Swapping side chains on a minibinder for protein-L-isoaspartate O-methyltransferase

Protein-L-isoaspartate O-methyltransferase is an enzyme that helps repair aged proteins, and the version targeted here comes from Pseudomonadota.

Target sequence: MNIEKARFNMVEQQIRPWDVLDLDVLELLFVVKREAFVPAEYQSLAFADTEIPLPGDEHMLSPKMEARILQEVAVKKHENVLEIGAGSGYMAALLAYKARHVTTVEIDPALKEMAARNLAAFGVANVDVELGNGAQGWPGAAGNAQYDVIVMSGSLPVLPDSVLQQLKVGGRLFAIVGEAPVMSAQIITRVSDTAYSSAKIFETSVKALRGALTPSQFKF

The site has three parts: a strand running from A195 to K200, with T194 just ahead of it; a helical patch around D161, L164 and Q165; and the C-terminal tail, from P215 to F220. The binder is a miniprotein of 86 residues, so every position above 86 belongs to the target.

Starting binder: GEIIVRLYKGKDSYTIEFTNEKGEELSVIFRKGKKPILLFENMTPEKAEKIPKELSSILKEKQNNVKTEEDAKEAAKEILKILKKV

Predicted structure:
């Protein structure tokens, strides 16, 4: 199979039909080569409509999921982006092509190293890959970092208020919230200092971010 | 109409989630030493503007007074009474 033919078929047969309609997003999928971020043993799955295994029992999100996330957060050139869950680095690369700067945080040292290598090899310069637990946000060196866009690249049982607080007013957060078997993919916009609006965009099920806290429900 | 209330305890917060029969949802997040966060889901712009005004007094009163599960239950009861009239 010709690689460029396979990429074209991925876009036209998987991604576009899943309501990925933004032409700049679709064009970017031809620029940021997904196979450059796929482990060597799984190269045959690079363009398949599936999650791809990564070290540590982790997975790359499916191609249509990554494209839809990129479309929905609508990153602008001047914006700073935080991603939690670097994985292979592919989502960070997509975000970085649109953003001023991307910080991506990975709890697993092996994945952090993989993401950093893949991003460097692909020539993505405006991304920092940080090692740590970002499930509660990433405050930066000064302890008060604010972001225009936040992408949570795995699910969370509930959305932590600490992550919400790191979103600038007018900023957008993508998160997959809930527990298996059905979770809600949402775009959350910070509309004022203390108010947020959430729009559900689809239902799905993905592996939870490691380090996510499970709050205790108690009876009313 | 019926409103379902769910309560959650986080590390430094209490979340009260209200869901009505139409699937409109409000989450109120009480945080130590900070103003409560309001999260609206499936709600009309009119309600999202009106509800903060209707809750302003109770949220200001409870801002620093939701420290236990019992405090969260009391706040939920008071907020619920207001939401049933909106």
């Amino acid at each position: 199979m010709n690689i460029e033919k396979a990429r074209f078929n991925m876009v036209e047969q998987q991604i576009r039909p899943w309501d990925v309609l933004d032409l700049d997003v679709l064009e970017l999928l031809f620029v940021v080569k997904r196979e450059a971020f796929v482990p060597a043993e799984y190269q045959s799955l690079a363009f398949a409509d599936t999650e791809i295994p990564l070290p540590g029992d982790e997975h790359m999100l499916s191609p249509k999921m990554e494209a839809r996330i990129l479309q929905e957060v609508a990153v602008k050139k001047h914006e700073n982006v935080l991603e939690i869950g670097a994985g292979s680095g592919y989502m960070a690369a997509l975000l970085a092509y649109k953003a001023r700067h991307v910080t991506t945080v990975e709890i697993d040292p092996a994945l952090k190293e993989m993401a950093a290598r893949n991003l460097a090899a692909f020539g993505v310069a405006n991304v920092d890959v940080e090692l740590g637990n970002g499930a509660q946000g990433w405050p930066g060196a000064a302890g008060n970092a604010q972001y225009d866009v936040i992408v949570m690249s795995g699910s969370l049982p509930v959305l932590p208020d600490s992550v919400l607080q790191q979103l600038k007013v007018g900023g957008r957060l993508f998160a997959i919230v809930g527990e298996a078997p059905v979770m809600s993919a949402q775009i959350i916009t910070r509309v004022s200092d203390t108010a947020y609006s959430s729009a559900k965009i689809f239902e799905t099920s993905v592996k939870a971010l490691r380090g996510a806290l499970t709050p205790s429900q108690f009876k009313f | 109409g019926e409103i379902i209330v769910r309560l959650y305890k986080g590390k430094d917060s209490y979340t009260i989630e209200f869901t009505n029969e139409k699937g409109e949802e409000l989450s109120v997040i009480f945080r130590k030493g900070k103003k409560p966060i309001l999260l609206f889901e499936n709600m009309t712009p009119e309600k999202a503007e009106k509800i903060p005004k209707e809750l302003s007094s109770i949220l200001k009163e409870k801002q620093n007074n939701v420290k236990t599960e019992e405090d969260a239950k009391e706040a939920a009861k008071e907020i619920l009474k207001i939401l049933k009239k909106v």

At the outset, the binder's fourth strand pairs with the target's strand through the backbones of L38 and F40. Its first strand pairs with the tail through L7 and K9, and side chains from its sheet and second helix surround the tail's F218 and F220.

All structures and outcomes here are computed predictions, not experimental measurements. Each mutant is made from the running best and compared with it.

1. Against the target, the E41T form is predicted to perform far better than the starting design. On the binder's fourth strand, E41 touches only S198. Threonine keeps that contact and also meets K200, while the binder's E25 gains a salt bridge to the same lysine. A beta-branched residue suits a strand and may settle this edge against the target. E41T is carried forward into the running best.

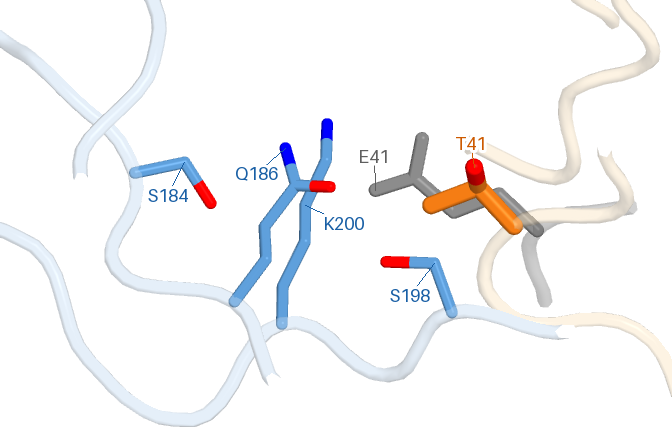
E41T beside target S198 and K200, with the old side chain in gray, the new one in orange and target residues in blue. Dashes in these pictures mark polar contacts in a single prediction; the text counts only contacts that most of the models share.

2. Under I37K, the predicted affinity moves sharply downward. I37, also on the fourth strand, rests against the target's Q165 and Y196. Lysine still reaches Y196 and adds a salt bridge and a hydrogen bond to D161, but it leaves Q165. The binder's R31 pairs with D161 too. These polar gains apparently cannot replace a branched, nonpolar side chain beside the tyrosine ring.

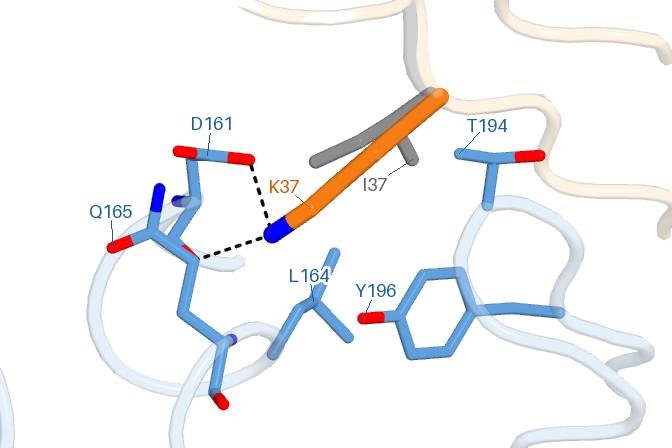
I37K among target D161, Q165 and Y196.

3. With I37V, the modelled complex seems more loosely bound. Valine keeps the branching and the contact with Y196, but it is one carbon smaller and no longer touches Q165. This suggests that position 37 needs enough reach to span the target's strand and helix.

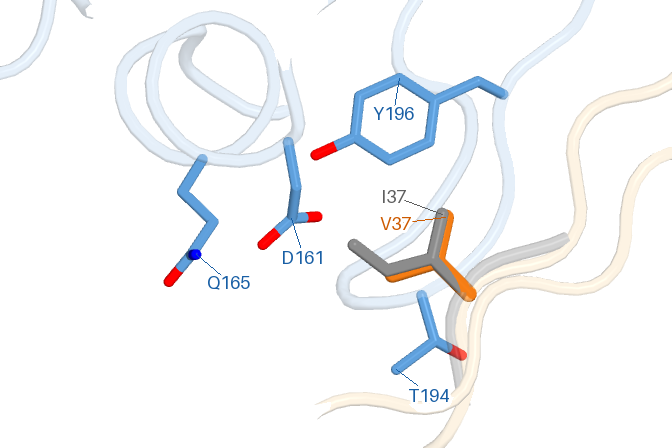
I37V with target Q165 and Y196.

4. The binder is changed by I4T and E25R, and what follows for predicted binding is impairment. Position 4 has no lasting contact with the target in either form. On the third strand, arginine removes E25's salt bridge to K200, and T41 loses touch with that lysine as well. The charge reversal is the likelier cause, although I4T could affect the binder's own fold.

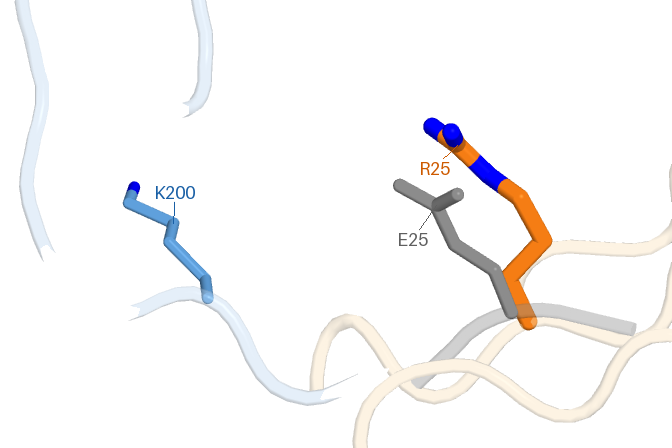
E25R and target K200.

5. Under L7F and L39F, binding is predicted to be far worse. L7 normally lies against the tail's F218 and F220, and L39 against Y196. The mutant cannot be placed reliably on the target, so there are no new contacts to read. The rings may crowd the interface, but neither swap can be singled out.

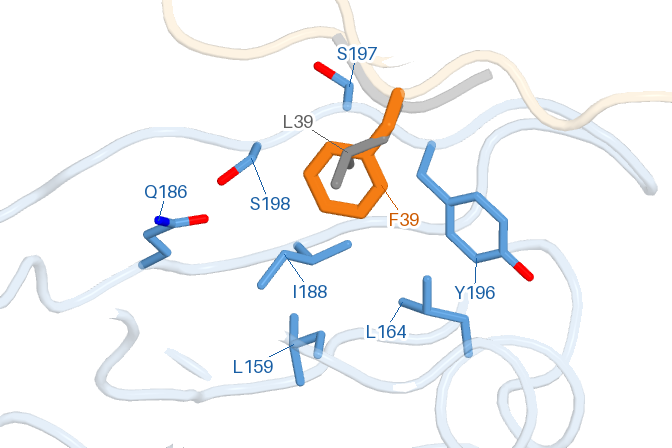
L39F with target L164, I188, Y196 and S198.

6. The A76H form is expected to perform worse than the running best. A76, on the second helix, sits against the target's F220. Histidine also touches that ring, but the binder's K77 and L80 lose it, while K73 picks up F220 and a hydrogen bond to the K219 backbone. The larger side chain probably nudges F220 out of the space that alanine leaves open.

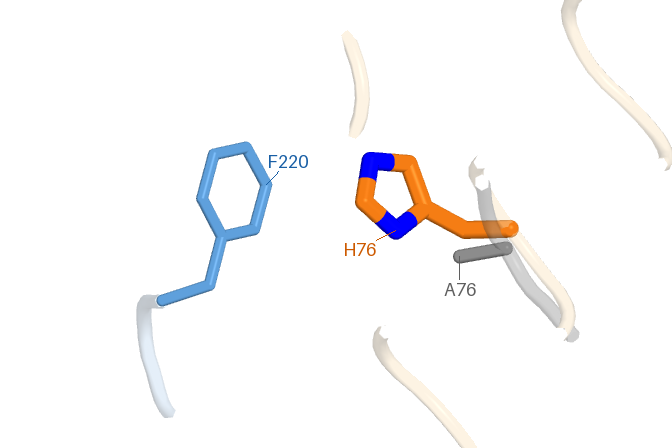
A76H next to target F220.

7. Under L7M, the computed affinity hardly moves. Like leucine, methionine makes the first strand's backbone hydrogen bond to F218 and lies against both F218 and F220. A flexible, nonpolar side chain of similar size seems to do the same job. The running best keeps L7.

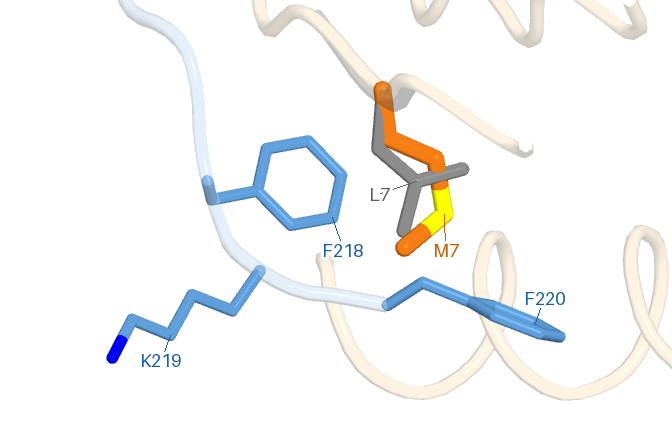
L7M alongside target F218, K219 and F220.

8. With A76L and L80W, the predicted complex seems more loosely bound. Both positions face F220 from the second helix. Leucine keeps that contact and K73 gains it, but tryptophan has no stable hold on the target. The binder's A72 also loses F218, and I29 loses D161. As with A76H, added bulk may distort the tail's pocket, though the two swaps cannot be separated.

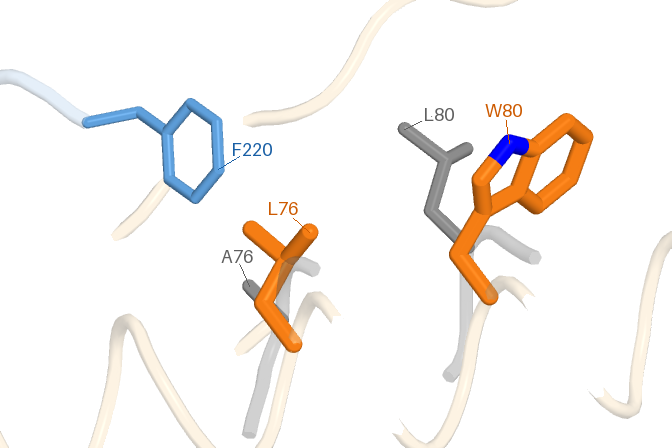
A76L and L80W with target F220.

9. The binder is changed by R6S and L7M, with no net effect on predicted binding. Position 6, on the first strand, only grazes Q217 as either arginine or serine, and M7 again reproduces leucine's contacts. The long, charged side chain of R6 therefore appears dispensable here. Neither swap is kept.

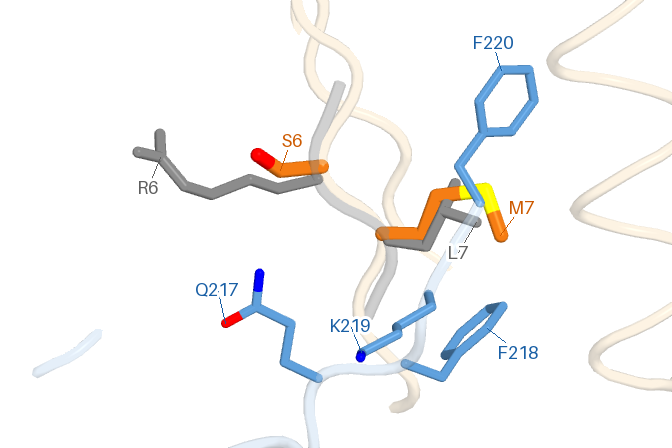
R6S and L7M along target Q217 to F220.

10. Under L7F and E25K, modelled binding is worse. F7 keeps leucine's tail contacts and adds K219, while K73 gains contacts with the tail, L80 loses F220 and R31 loses its hydrogen bond to Q165. K25 gives up the salt bridge to K200. The echo of mutant 4 points to an acid being preferred at 25, although the altered fit around the tail may contribute.

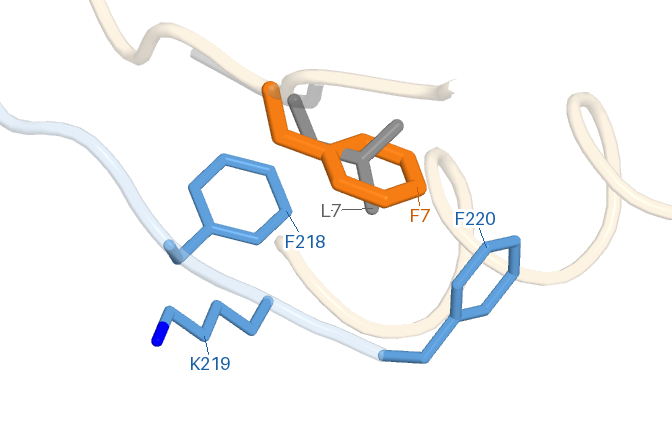
L7F beside target F218, K219 and F220.

11. The form carrying L38M and L39M is predicted to perform on a par with the running best. Position 38 holds T194 and Y196 through its backbone, which methionine does equally well. M39 extends beyond Y196 to L164, I188 and S198. The wider contact brings no clear gain, perhaps because ordering a flexible side chain has a cost, and both leucines stay.

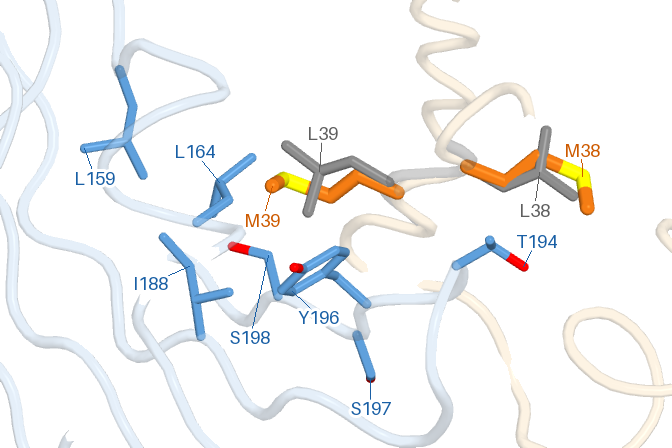
L38M and L39M with target L164, I188, T194, Y196 and S198.

12. Under K9N and N42I, the expected affinity moves steeply downward. N9 preserves the backbone bond to S216 and the contact with F218. In the running best, N42, in the loop after the fourth strand, hydrogen-bonds to the backbones of S198 and K200. Isoleucine still touches K200 but loses those bonds, which makes it the stronger suspect.

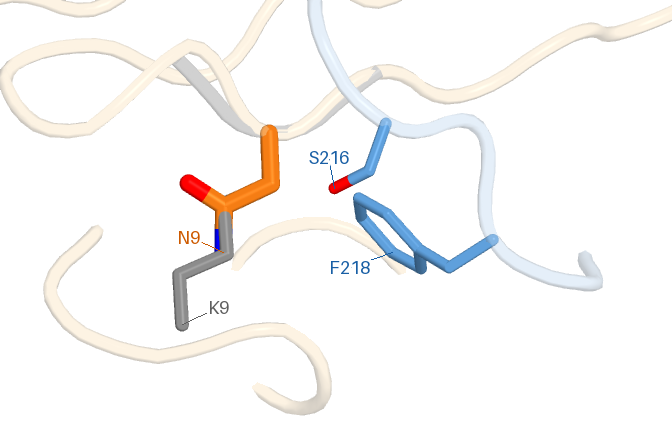
K9N near target S216 and F218.

13. With I37P and N42R, the computed complex seems far more loosely bound. Proline abandons Q165 and Y196 and merely brushes T194, while arginine touches S198 without making N42's hydrogen bonds. L38 trades its backbone pairing for simple contacts with Q165 and T194, and E25's salt bridge disappears. Proline fits strands poorly, but either swap could help to undo the pairing.

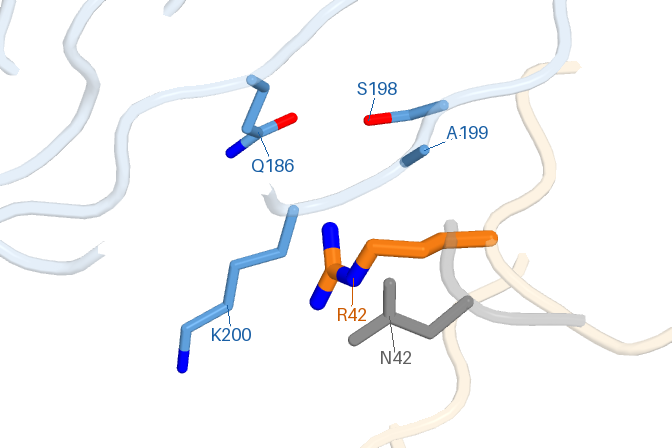
N42R with target S198, A199 and K200.

14. The binder is changed by P36N, and predicted binding stays about the same. This loop position, just before the fourth strand, only skims T194 in both forms. A salt bridge appears between the binder's R31 and the target's D161 without evident benefit, possibly because water competes for those charges. P36 stays.

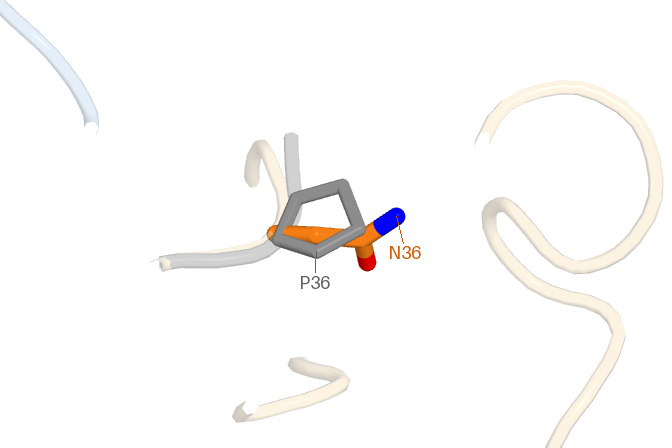
P36N, with no target residue close enough to be drawn.

15. Under L38Y and E69W, binding is computed to be worse. Y38 maintains the backbone bonds to T194 and Y196. On the second helix, W69 spreads from F218 onto S216 and Q217, but the binder's K9, Y14 and A72 all lose F218. Tryptophan plausibly disrupts that ring's pocket, and new contacts from Y8 to V158 and from S13 to D161 do not make up for it.

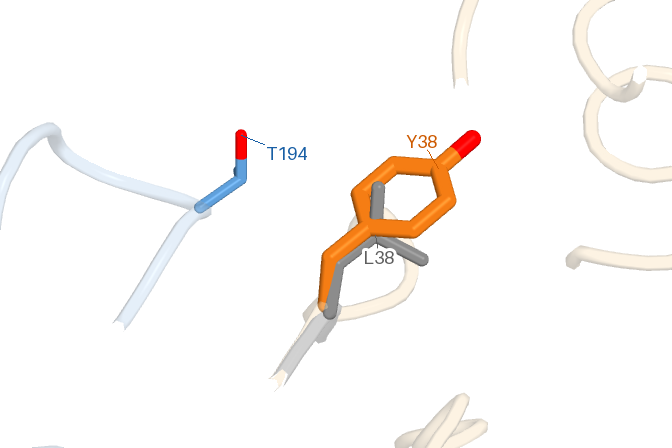
L38Y next to target T194.

16. The form with S13R and K73Y is predicted to perform far worse than the running best. On the second strand, R13 turns a glancing contact with D161 into a salt bridge, and R31 and K35 form bridges to D161 and D193, respectively. The tail, however, loses much of its support: Y73 and L7 let go of F218, and V5 loses F220. Whichever swap drives this shift, charge pairs seem a poor exchange for holding those rings.

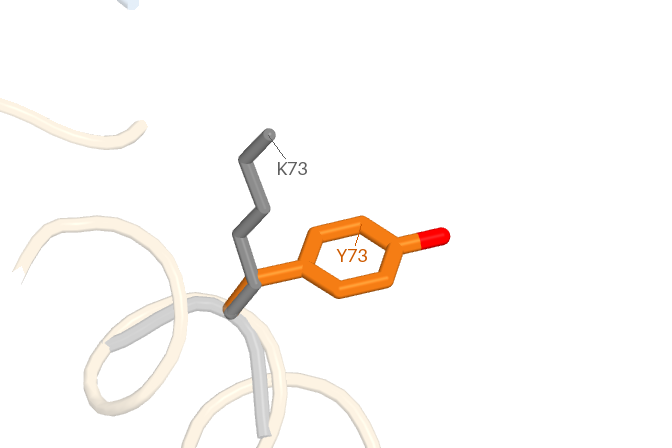
K73Y, with the old binder laid onto the new pose and no target residue close enough to be drawn.

17. Under L39I and N42D, the predicted affinity moves upward. I39 touches Y196 as leucine does, and D42 keeps the hydrogen bonds to the S198 and K200 backbones, though it no longer nestles against K200. I29 loses D161, and R31 loses its hydrogen bond to Q165, so the contacts do not explain the gain. Isoleucine's preference for strands or a negative charge near K200 might help. Both swaps join the running best.

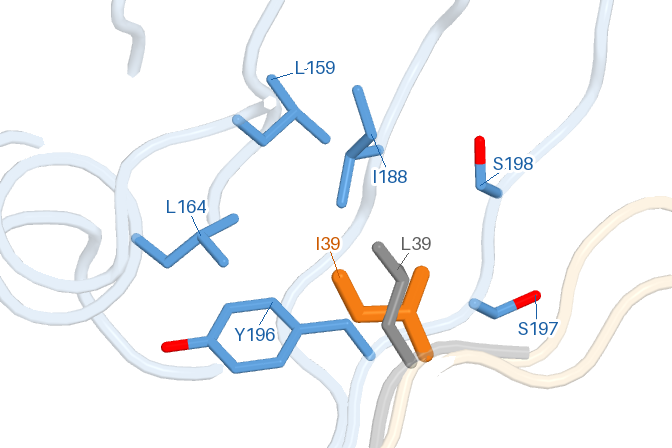
L39I among target L164, I188, Y196 and S198.

18. With R6F and I37V, the modelled complex seems more loosely bound. Position 6 remains at the fringe of Q217. I37 now touches D161, Q165 and Y196, whereas valine reaches only Y196, and a new salt bridge from R31 to D161 does not compensate. Since I37V alone is a setback in mutant 3, it probably accounts for this one too.

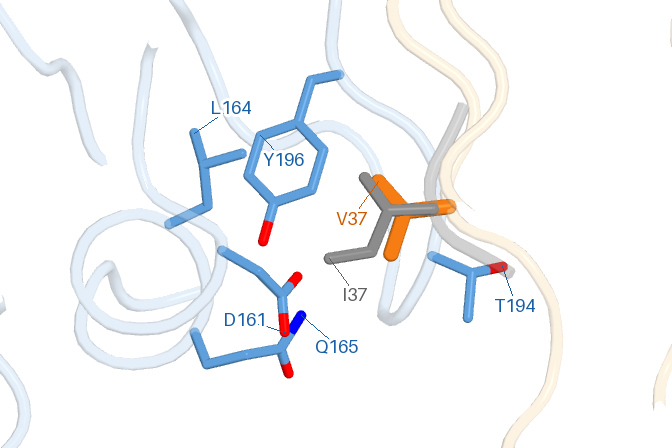
I37V with target D161, Q165 and Y196.

The best design overall is mutant 17, which carries E41T, L39I and N42D. It is predicted to bind far better than the start, and its interface is modelled with confidence.

Final binder: GEIIVRLYKGKDSYTIEFTNEKGEELSVIFRKGKKPILIFTDMTPEKAEKIPKELSSILKEKQNNVKTEEDAKEAAKEILKILKKV

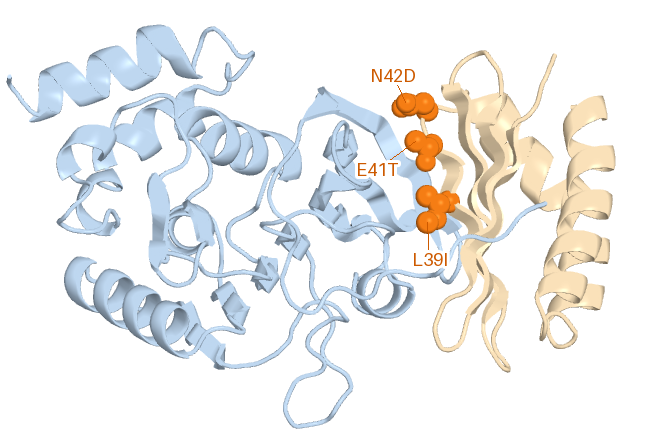
The whole final complex, with the target in pale blue, the binder in pale orange and the side chains that differ from the start as orange spheres.

So what does this target want? Along its strand, the predictions favor unbroken backbone pairing through binder positions 38, 40 and 42. They favor isoleucine at 37, long enough to span Q165 and Y196, and an aliphatic side chain at 39. Near K200, they favor threonine at 41, the only swap to give a gain on its own. Mutants with paired swaps also point to an acid at 25 and a short polar residue, aspartate or asparagine, at 42.

At the tail, the predictions favor a snug pocket for F218 and F220, lined by binder positions 5, 7, 9, 14, 69, 72, 73, 76, 77 and 80. Leucine or methionine serves at 7, and small alanine does best among the residues tried at 76. Every mutant that puts a new aromatic ring into this lining fares worse, though most carry a second swap. The other things to avoid are a positive charge at 25, a shorter, charged or strand-breaking residue at 37, and salt bridges to D161 that come at the expense of nonpolar contacts.